# Side-chain changes in a minibinder for a LuxR-type protein

The target is an HTH luxR-type domain-containing protein from Bacteroidota, and the sequence used may be one domain of it.

Target sequence: MPGIQLLILEESIIIQHGLSAVIEKIPAIRDIRFVNSSRELLSFLKHITPGLIILNPCLIEKNHLKSIDEIVKKEKIKTISIHYDKIQATPSIHGNNTIDLSYSEEQIREVIRAELGTLQQEKKPKEKETLSTREEDIVREIAMGLSNKEIADKLFISQHTVITHRKNITRKLGIKSVSGITIYAILNKLIRMNEME

Starting binder: SEEEREEQFRLRALSSELFYAAADFLDDEEPTLEDLEEVVEEIKELVEKYAKDFSPELKERVKDAVERMAKVMEEHVEKVRRRAEEAQ

The two are predicted to dock like this:
């Protein structure tokens, strides 16, 4: 599954589910994740840099706005705002585009594809967005709880090579912390095993 | 099938919540056992919310993943405790 991680800031499970169903038909999306508040959004961004955020601007608290804007600009994260409150519409603060919940599924996909297209033009070749076979082997062993030394022994490579691969994995996945890669590996194994069934 | 698609959606939603809870805890440089107990309880509530209708096999895989995550978080607390003892 090629490469873009999508984060959705929305508290409504119905809207989350509907957007997921629409987005599943877009092959460029690797993973869809959810946060329910702007506090959760900021906490998530400490650990993972998504390529795209779809956000309900009504959920962005005033005291978080500057921090979100700074991160989005610094990390070059694309944003799309959800528009569904005509009476109290808050302008998209960091969105490059807008989806309206009255749009057809294909219209919503077209907006998302357009933002993904700009991402691929601004970002580097596809190899930076996907893990190599060796990198996937290492993620699998991290999920099993192996140390760098144990991974090196099992895969017949040096510990320095394992460390180099871990750095590349972190960069490719947008994971900012060492502990975050371990949690990611555990959860990714869970998700992928269910997909294969 | 739509049942498999719904189950996968709920699994991804659960995974997102679990990642946030665990990673936020692991970012804490001064975790306590009380903090660990709180995040473990939050994780249990998330599993109840999202996983109650999962197949027995998927429920067991979720339980295994959560247990491994709990060990990672527990090791974080022990690391910090060990460092504090060595600095004395």
């Amino acid at each position: 599954m090629p490469g873009i991680q999508l984060l959705i800031l929305e508290e409504s499970i119905i809207i989350q589910h509907g957007l997921s169903a629409v987005i599943e038909k877009i092959p460029a999306i690797r993973d869809i994740r959810f946060v329910n508040s702007s506090r959760e959004l900021l906490s998530f961004l400490k650990h993972i840099t998504p390529g795209l955020i779809i956000l309900n601007p009504c959920l962005i608290e005033k005291n978080h706005l500057k921090s979100i804007d700074e991160i989005v600009k610094k990390e070059k994260i694309k944003t799309i705002s959800i528009h569904y409150d005509k009476i109290q519409a808050t302008p998209s603060i960091h969105g490059n585009n807008t989806i309206d919940l009255s749009y057809s599924e294909e219209q919503i996909r077209e907006v998302i594809r357009a933002e993904l297209g700009t991402l691929q033009q601004e970002k580097k070749p596809k190899e930076k967005e996907t893990l190599s076979t060796r990198e996937e082997d290492i993620v699998r062993e991290i999920a099993m709880g192996l140390s760098n030394k144990e991974i090196a022994d099992k895969l017949f490579i040096s510990q320095h090579t394992v460390i180099t691969h871990r750095k590349n994995i972190t960069r490719k996945l947008g994971i900012k912390s060492v502990s975050g890669i371990t949690i990611y590996a555990i959860l990714n194994k869970l998700i992928r095993m269910n997909e294969m069934e | 099938s739509e049942e498999e698609r719904e189950e996968q959606f709920r699994l991804r939603a659960l995974s997102s919540e679990l990642f946030y809870a665990a990673a936020d805890f692991l970012d804490d440089e001064e975790p306590t056992l009380e903090d660990l107990e709180e995040v473990v309880e939050e994780i249990k509530e998330l599993v109840e919310k999202y996983a109650k209708d999962f197949s027995p096999e998927l429920k067991e895989r979720v339980k295994d993943a959560v247990e491994r995550m709990a060990k990672v978080m527990e090791e974080h607390v022990e690391k910090v405790r060990r460092r504090a003892e060595e600095a004395q």

The starting design is an 88-residue helical minibinder. Its first helix runs from target His17 and Phe34, past Glu40 and His47, to the target helix bearing Ile183, Leu187 and Ile191. Its third helix also leans on that last stretch. All structures and binding effects here are computed, and none has been tested experimentally.

Each variant is built on the running best, initially the starting design, and compared with it. Mutations always refer to the binder.

## The end of the first helix and the face of the third

With Asp27Thr, the binder is predicted to hold the target far less firmly. Binder Asp27 lies against target His47, whereas the threonine variant has no reliable bound structure. Threonine lacks the charge that may suit histidine, and its branched side chain is less comfortable in a helix, but either explanation is an inference.

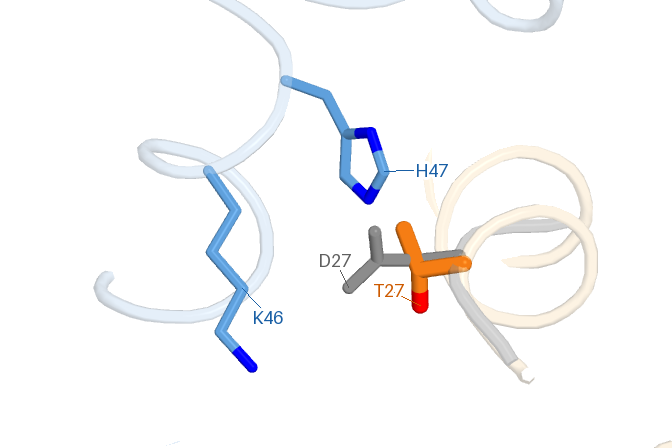
Asp27Thr laid onto the earlier design's pose near target Lys46 and His47, with the old side chain gray, the new one orange and target residues blue. Throughout, dashed lines are the polar contacts of just the one model drawn; some don't hold up in repeat predictions, and the text doesn't count them.

Modelling Arg68Tyr suggests much poorer binding. Binder Arg68 hydrogen-bonds to the backbone of target Ala143 and rests on Met144, though it sits near the like-charged Lys189. The variant cannot be placed on the target with confidence. A broad, rigid ring may fit badly where a flexible chain can bend.

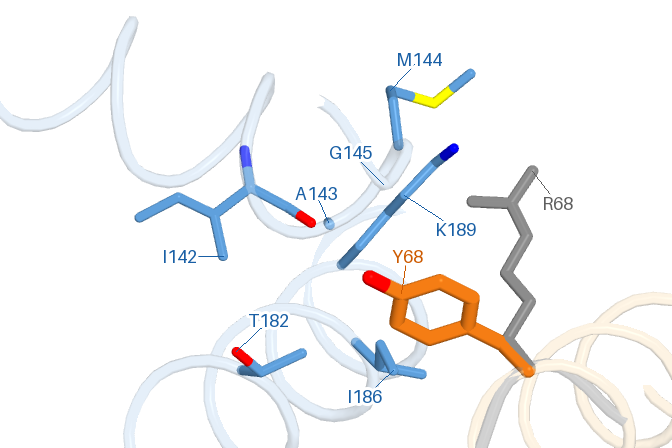
Arg68Tyr laid onto the earlier design's pose, near target Ala143, Met144, Ile186 and Lys189.

In the Ala13Gln and Arg68Ala variant, predicted recognition of the target is about the same. Binder Gln13 keeps alanine's contact with target Phe34 and adds a hydrogen bond to Gln16. Binder Ala68 gives up arginine's contacts, escapes its charge repulsion and touches target Ile186. Arginine therefore seems dispensable here, although the two mutations could offset each other. Neither is kept.

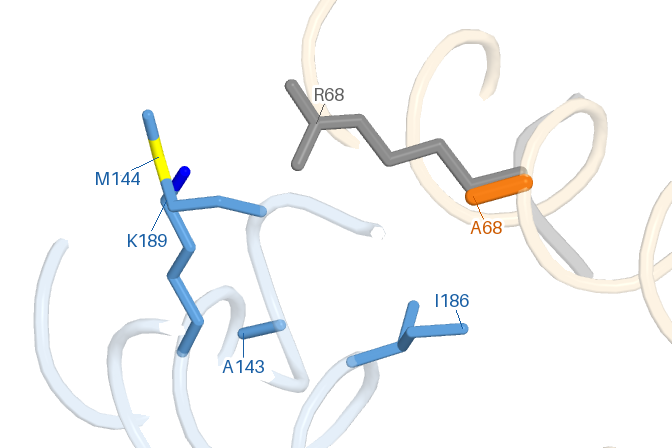
Arg68Ala beside target Ala143, Met144, Ile186 and Lys189.

According to the structural model, Met69Lys sharply decreases binding. Binder Met69 nestles against target Ile183, Ile186 and Leu187, and with lysine no dependable complex emerges. Burying a charge among these nonpolar side chains would cost it its surrounding water, a likely reason for the loss.

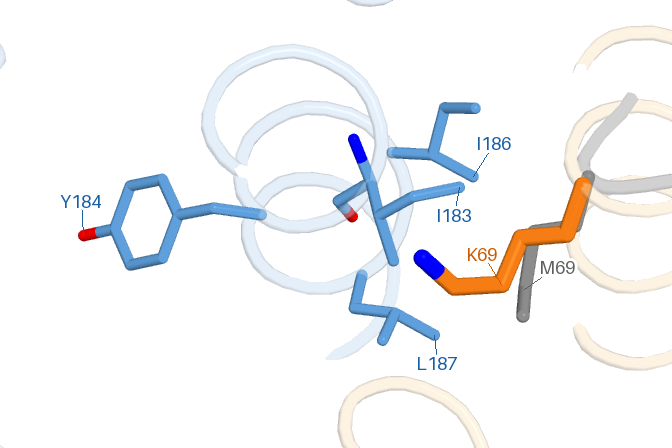
Met69Lys laid onto the earlier design's pose, facing target Ile183, Tyr184, Ile186 and Leu187.

## The polar surface around target Asn36 and Glu40

The Asp24Glu and Lys49Arg variant is expected to associate about as readily as the running best. Binder Asp24 hydrogen-bonds to target Ser43, while the longer glutamate only grazes Ser43 and His47. Binder Lys49 has no steady target contact, and arginine just brushes Asn36. Binder Tyr20 picks up target Phe44. Both mutations preserve charge, which may explain the tolerance, and neither is carried forward.

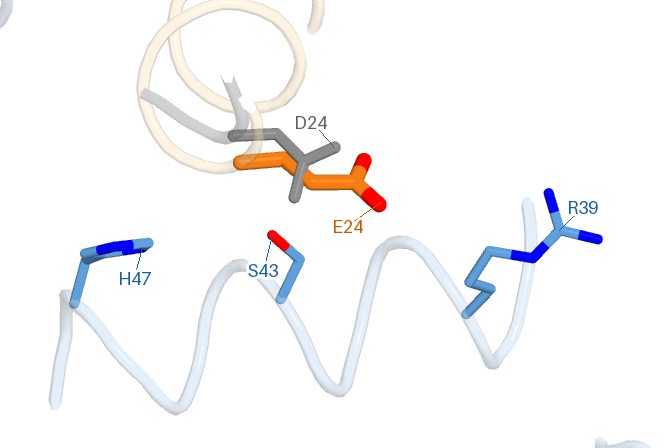
Asp24Glu near target Arg39, Ser43 and His47.

With Glu17Arg and Asp64Glu in place, the target is predicted to be engaged better than by the running best. Binder Glu17 hydrogen-bonds to target Asn36 but sits close to the negative Glu40. Arginine lies against Asn36 and forms a salt bridge with Glu40, turning repulsion into attraction. Binder position 64 makes no steady target contact either way, so the charge reversal is the likelier cause, though it is not isolated. This variant becomes the running best.

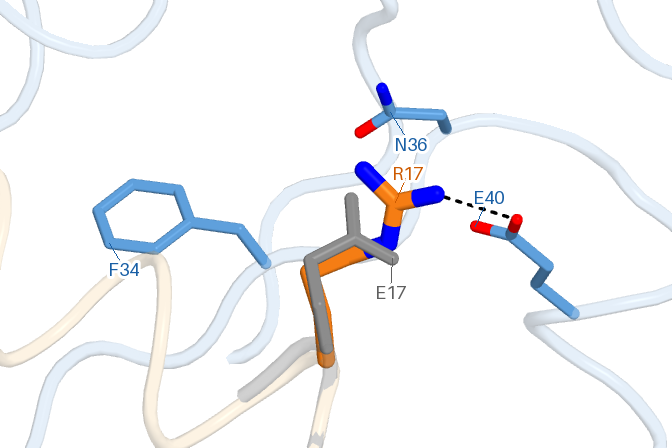
Glu17Arg beside target Phe34, Asn36 and Glu40.

With Arg10Tyr and Arg17Ala, the binder's modelled hold on the target is far weaker. Binder Arg10 only skims target Ile13, while Arg17 supplies the bridge to Glu40, which alanine cannot make. No trustworthy bound structure results. Since the starting design docks without that bridge, the tyrosine or the combination may also be responsible.

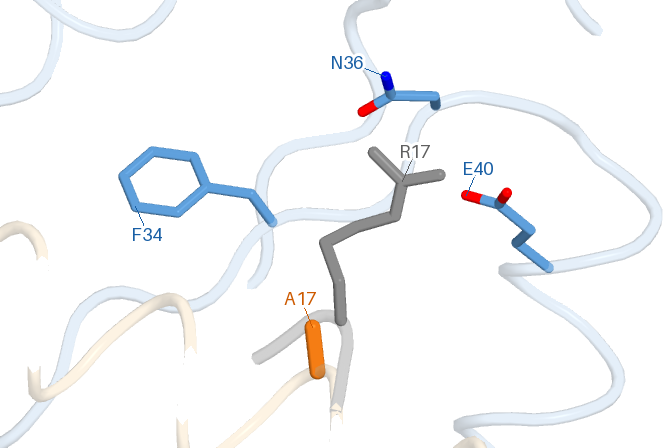
Arg17Ala laid onto the earlier design's pose, near target Phe34, Asn36 and Glu40.

## The hollow between target Ile48 and Ile183

Modelling Phe19Trp together with Glu57Phe suggests much poorer binding. Binder Phe19 sits among target His47, Ile48, Gly180, Ile183, Tyr184 and Leu187. Tryptophan keeps most of these, leaves His47 and reaches Phe44 and Ile175. Elsewhere, binder Gln8, Ser15 and Asp27 lose contacts with target Asn194, Ile191 and Ser179, respectively. The larger ring may shift the whole helix. Binder position 57 stays clear of the target, but an effect on the binder's own fold cannot be excluded.

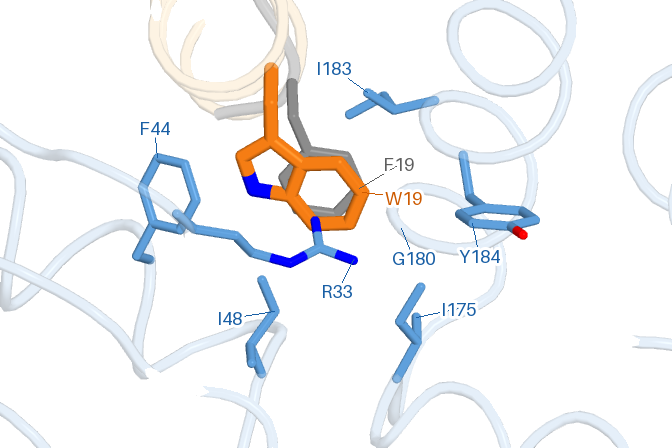
Phe19Trp among target Phe44, Ile48, Ile175, Gly180, Ile183 and Tyr184.

In the Phe19Gln variant, computed recognition of the target is far poorer. Glutamine retains only target Ile183 and Leu187 from phenylalanine's surroundings, and binder Leu11 loses target Ile191. A smaller, polar side chain probably underfills this largely nonpolar hollow.

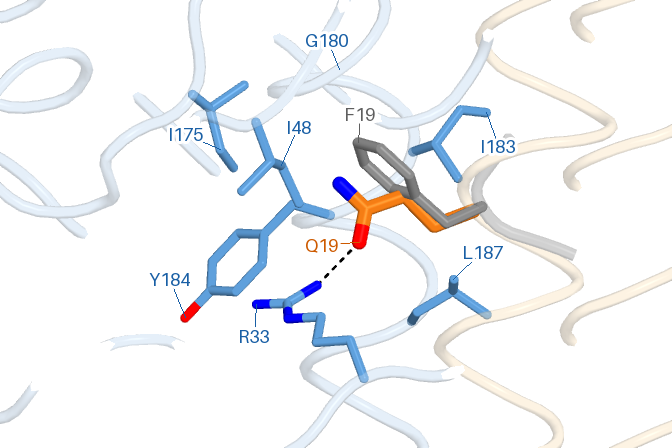
Phe19Gln near target Ile48, Gly180, Ile183, Tyr184 and Leu187.

## The strand at target Phe34

According to the structural model, Ala13Pro with Arg17Lys decreases binding. Binder Lys17 preserves the salt bridge to target Glu40 and hydrogen-bonds to Asn36. Binder Pro13, however, only glances off target Gln16 and Phe34, where alanine sat against Phe34, and binder Phe9 loses Phe34 too. Proline lacks the backbone NH that a helix needs, making it the stronger suspect, though lysine is not cleared.

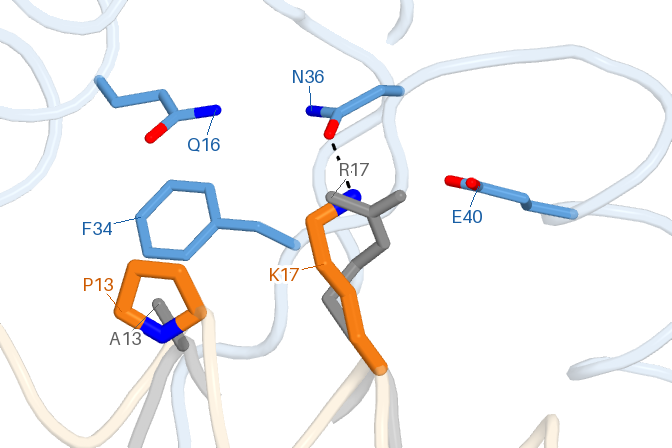
Arg17Lys and Ala13Pro near target Gln16, Phe34, Asn36 and Glu40.

## Along the target helix from Ile183 to Glu195

The Gln8Arg and Arg68Leu variant is expected to associate more readily than the running best. At binder position 8, hydrogen bonds to target Asn194 and Glu195 give way to a salt bridge with Glu24. In the running best, binder Arg68 rests on target Ile186, and leucine keeps that contact without a positive charge near Lys189. Either change could help. Both are carried forward.

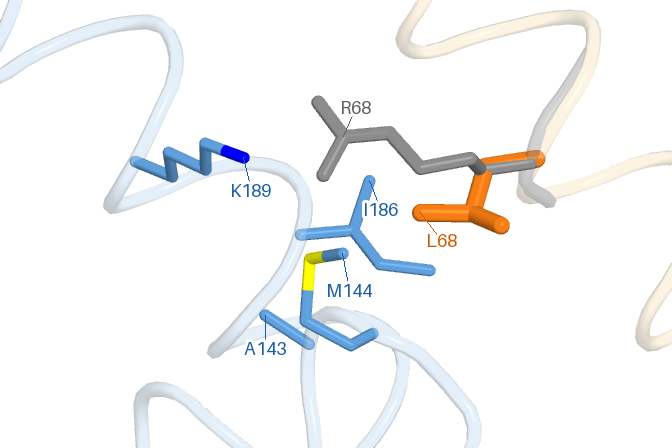
Arg68Leu beside target Ala143, Met144, Ile186 and Lys189.

With Met69Leu in place, the target is predicted to be engaged better than by the running best. Methionine touches target Ile186 and Leu187 at this stage, whereas leucine meets Ile183 and Ile186. Binder Arg17 gains a hydrogen bond to the backbone of target Phe34, while binder Phe19 loses target Tyr184 and binder Asp24 loses Ser43 and Lys46. These trades do not clearly explain the gain, but leucine may offer a less flexible, well-matched nonpolar shape. It joins the running best.

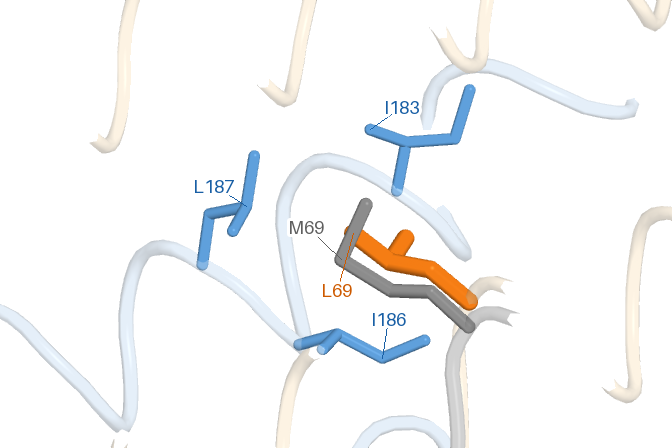
Met69Leu against target Ile183, Ile186 and Leu187.

With Ser15Leu, the binder is predicted to hold the target less firmly. Serine touches target Ile191, and leucine extends that contact to Leu187 and Leu190. Binder Phe19 and Val72 also gain contacts, with target Gly180 and Thr182. The added packing does not account for the outcome, and the bulk may crowd a close approach between helices. Serine stays.

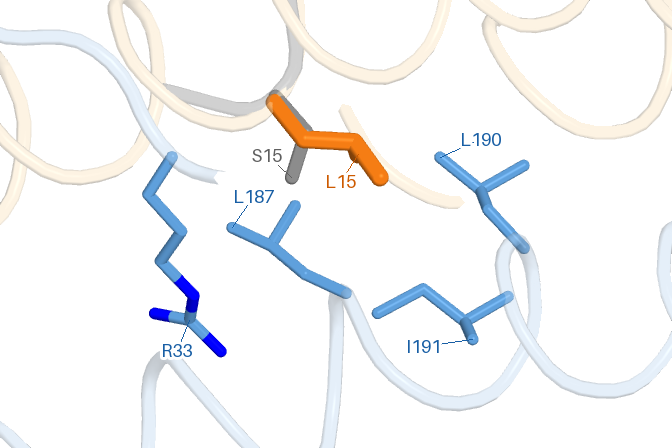
Ser15Leu near target Arg33, Leu187, Leu190 and Ile191.

## The middle and start of the first helix

Modelling Tyr20Leu with Ala22Val suggests better binding. Binder Tyr20 hydrogen-bonds to target Arg39 and lies on Glu40 and Ser43, whereas leucine settles against Glu40 and the nonpolar Phe44. Binder Val22 meets target Ile183 as alanine does, with more hydrocarbon surface, and binder Asp24 regains its hydrogen bond to target Ser43. Snugger nonpolar packing is a plausible cause, but the credit cannot be divided. Both mutations enter the running best.

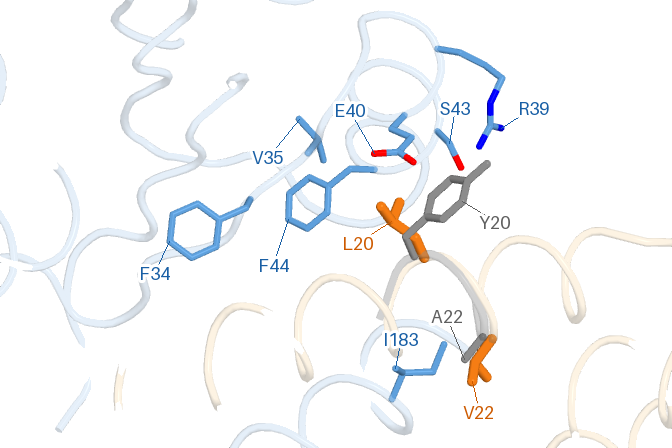
Tyr20Leu and Ala22Val near target Arg39, Glu40, Ser43, Phe44 and Ile183.

In the Phe9Leu and Leu69Met variant, predicted recognition of the target is far poorer. Binder Phe9 spans target Ile13, Gln16, His17 and Phe34, while leucine reaches only His17. Binder Met69 exchanges target Ile183 for Leu187. Some contacts appear elsewhere, but binder Ser15, Arg17 and Leu18 lose their holds on target Ile191, the Phe34 backbone and Leu187, respectively. Undoing the earlier gain at position 69 and removing the broad ring probably both contribute. Neither mutation is kept.

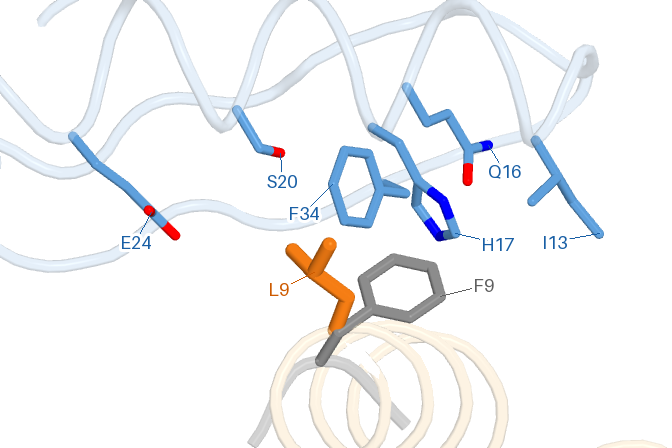
Phe9Leu near target Ile13, Gln16, His17 and Phe34.

## What the predictions favor

The best design overall carries Gln8Arg, Glu17Arg, Tyr20Leu, Ala22Val, Asp64Glu, Arg68Leu and Met69Leu. Its interface is modelled with confidence, and it is predicted to bind far better than the starting design.

Final binder: SEEEREERFRLRALSSRLFLAVADFLDDEEPTLEDLEEVVEEIKELVEKYAKDFSPELKERVKEAVELLAKVMEEHVEKVRRRAEEAQ

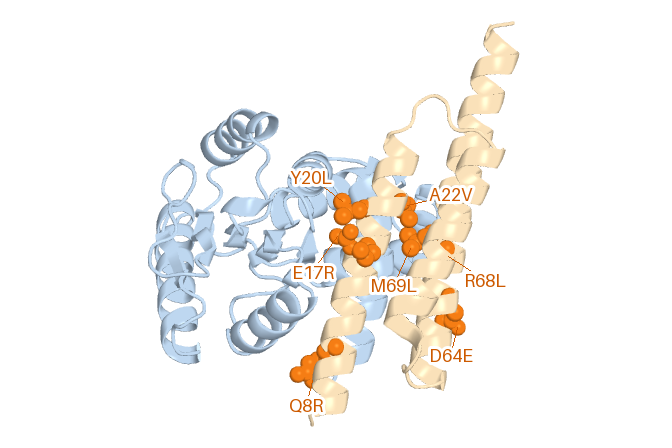
The whole final complex, with the target pale blue, the binder pale orange and side chains that differ from the start as orange spheres.

The predictions favor nonpolar side chains of well-matched size. The clearest preferences are phenylalanine at binder position 19, between target Ile48 and Ile183, and leucine at binder position 69, against target Ile183 and Ile186. Phe9, Leu20, Val22 and Leu68 of the binder extend this packing, though their support comes from paired mutations.

Around that core, the models favor complementary polar groups: binder Arg17 facing target Glu40 and binder Arg8 facing target Glu24, both also tested only in pairs, and binder Asp27 beside target His47. Binder position 15 does better as serine than as leucine.

The models disfavor lysine at binder position 69, tyrosine at 68, threonine at 27 and glutamine at 19, and probably tryptophan at 19 and proline within the first helix. On this target, extra contacts alone do not ensure better predicted binding, and size and charge need to suit each site.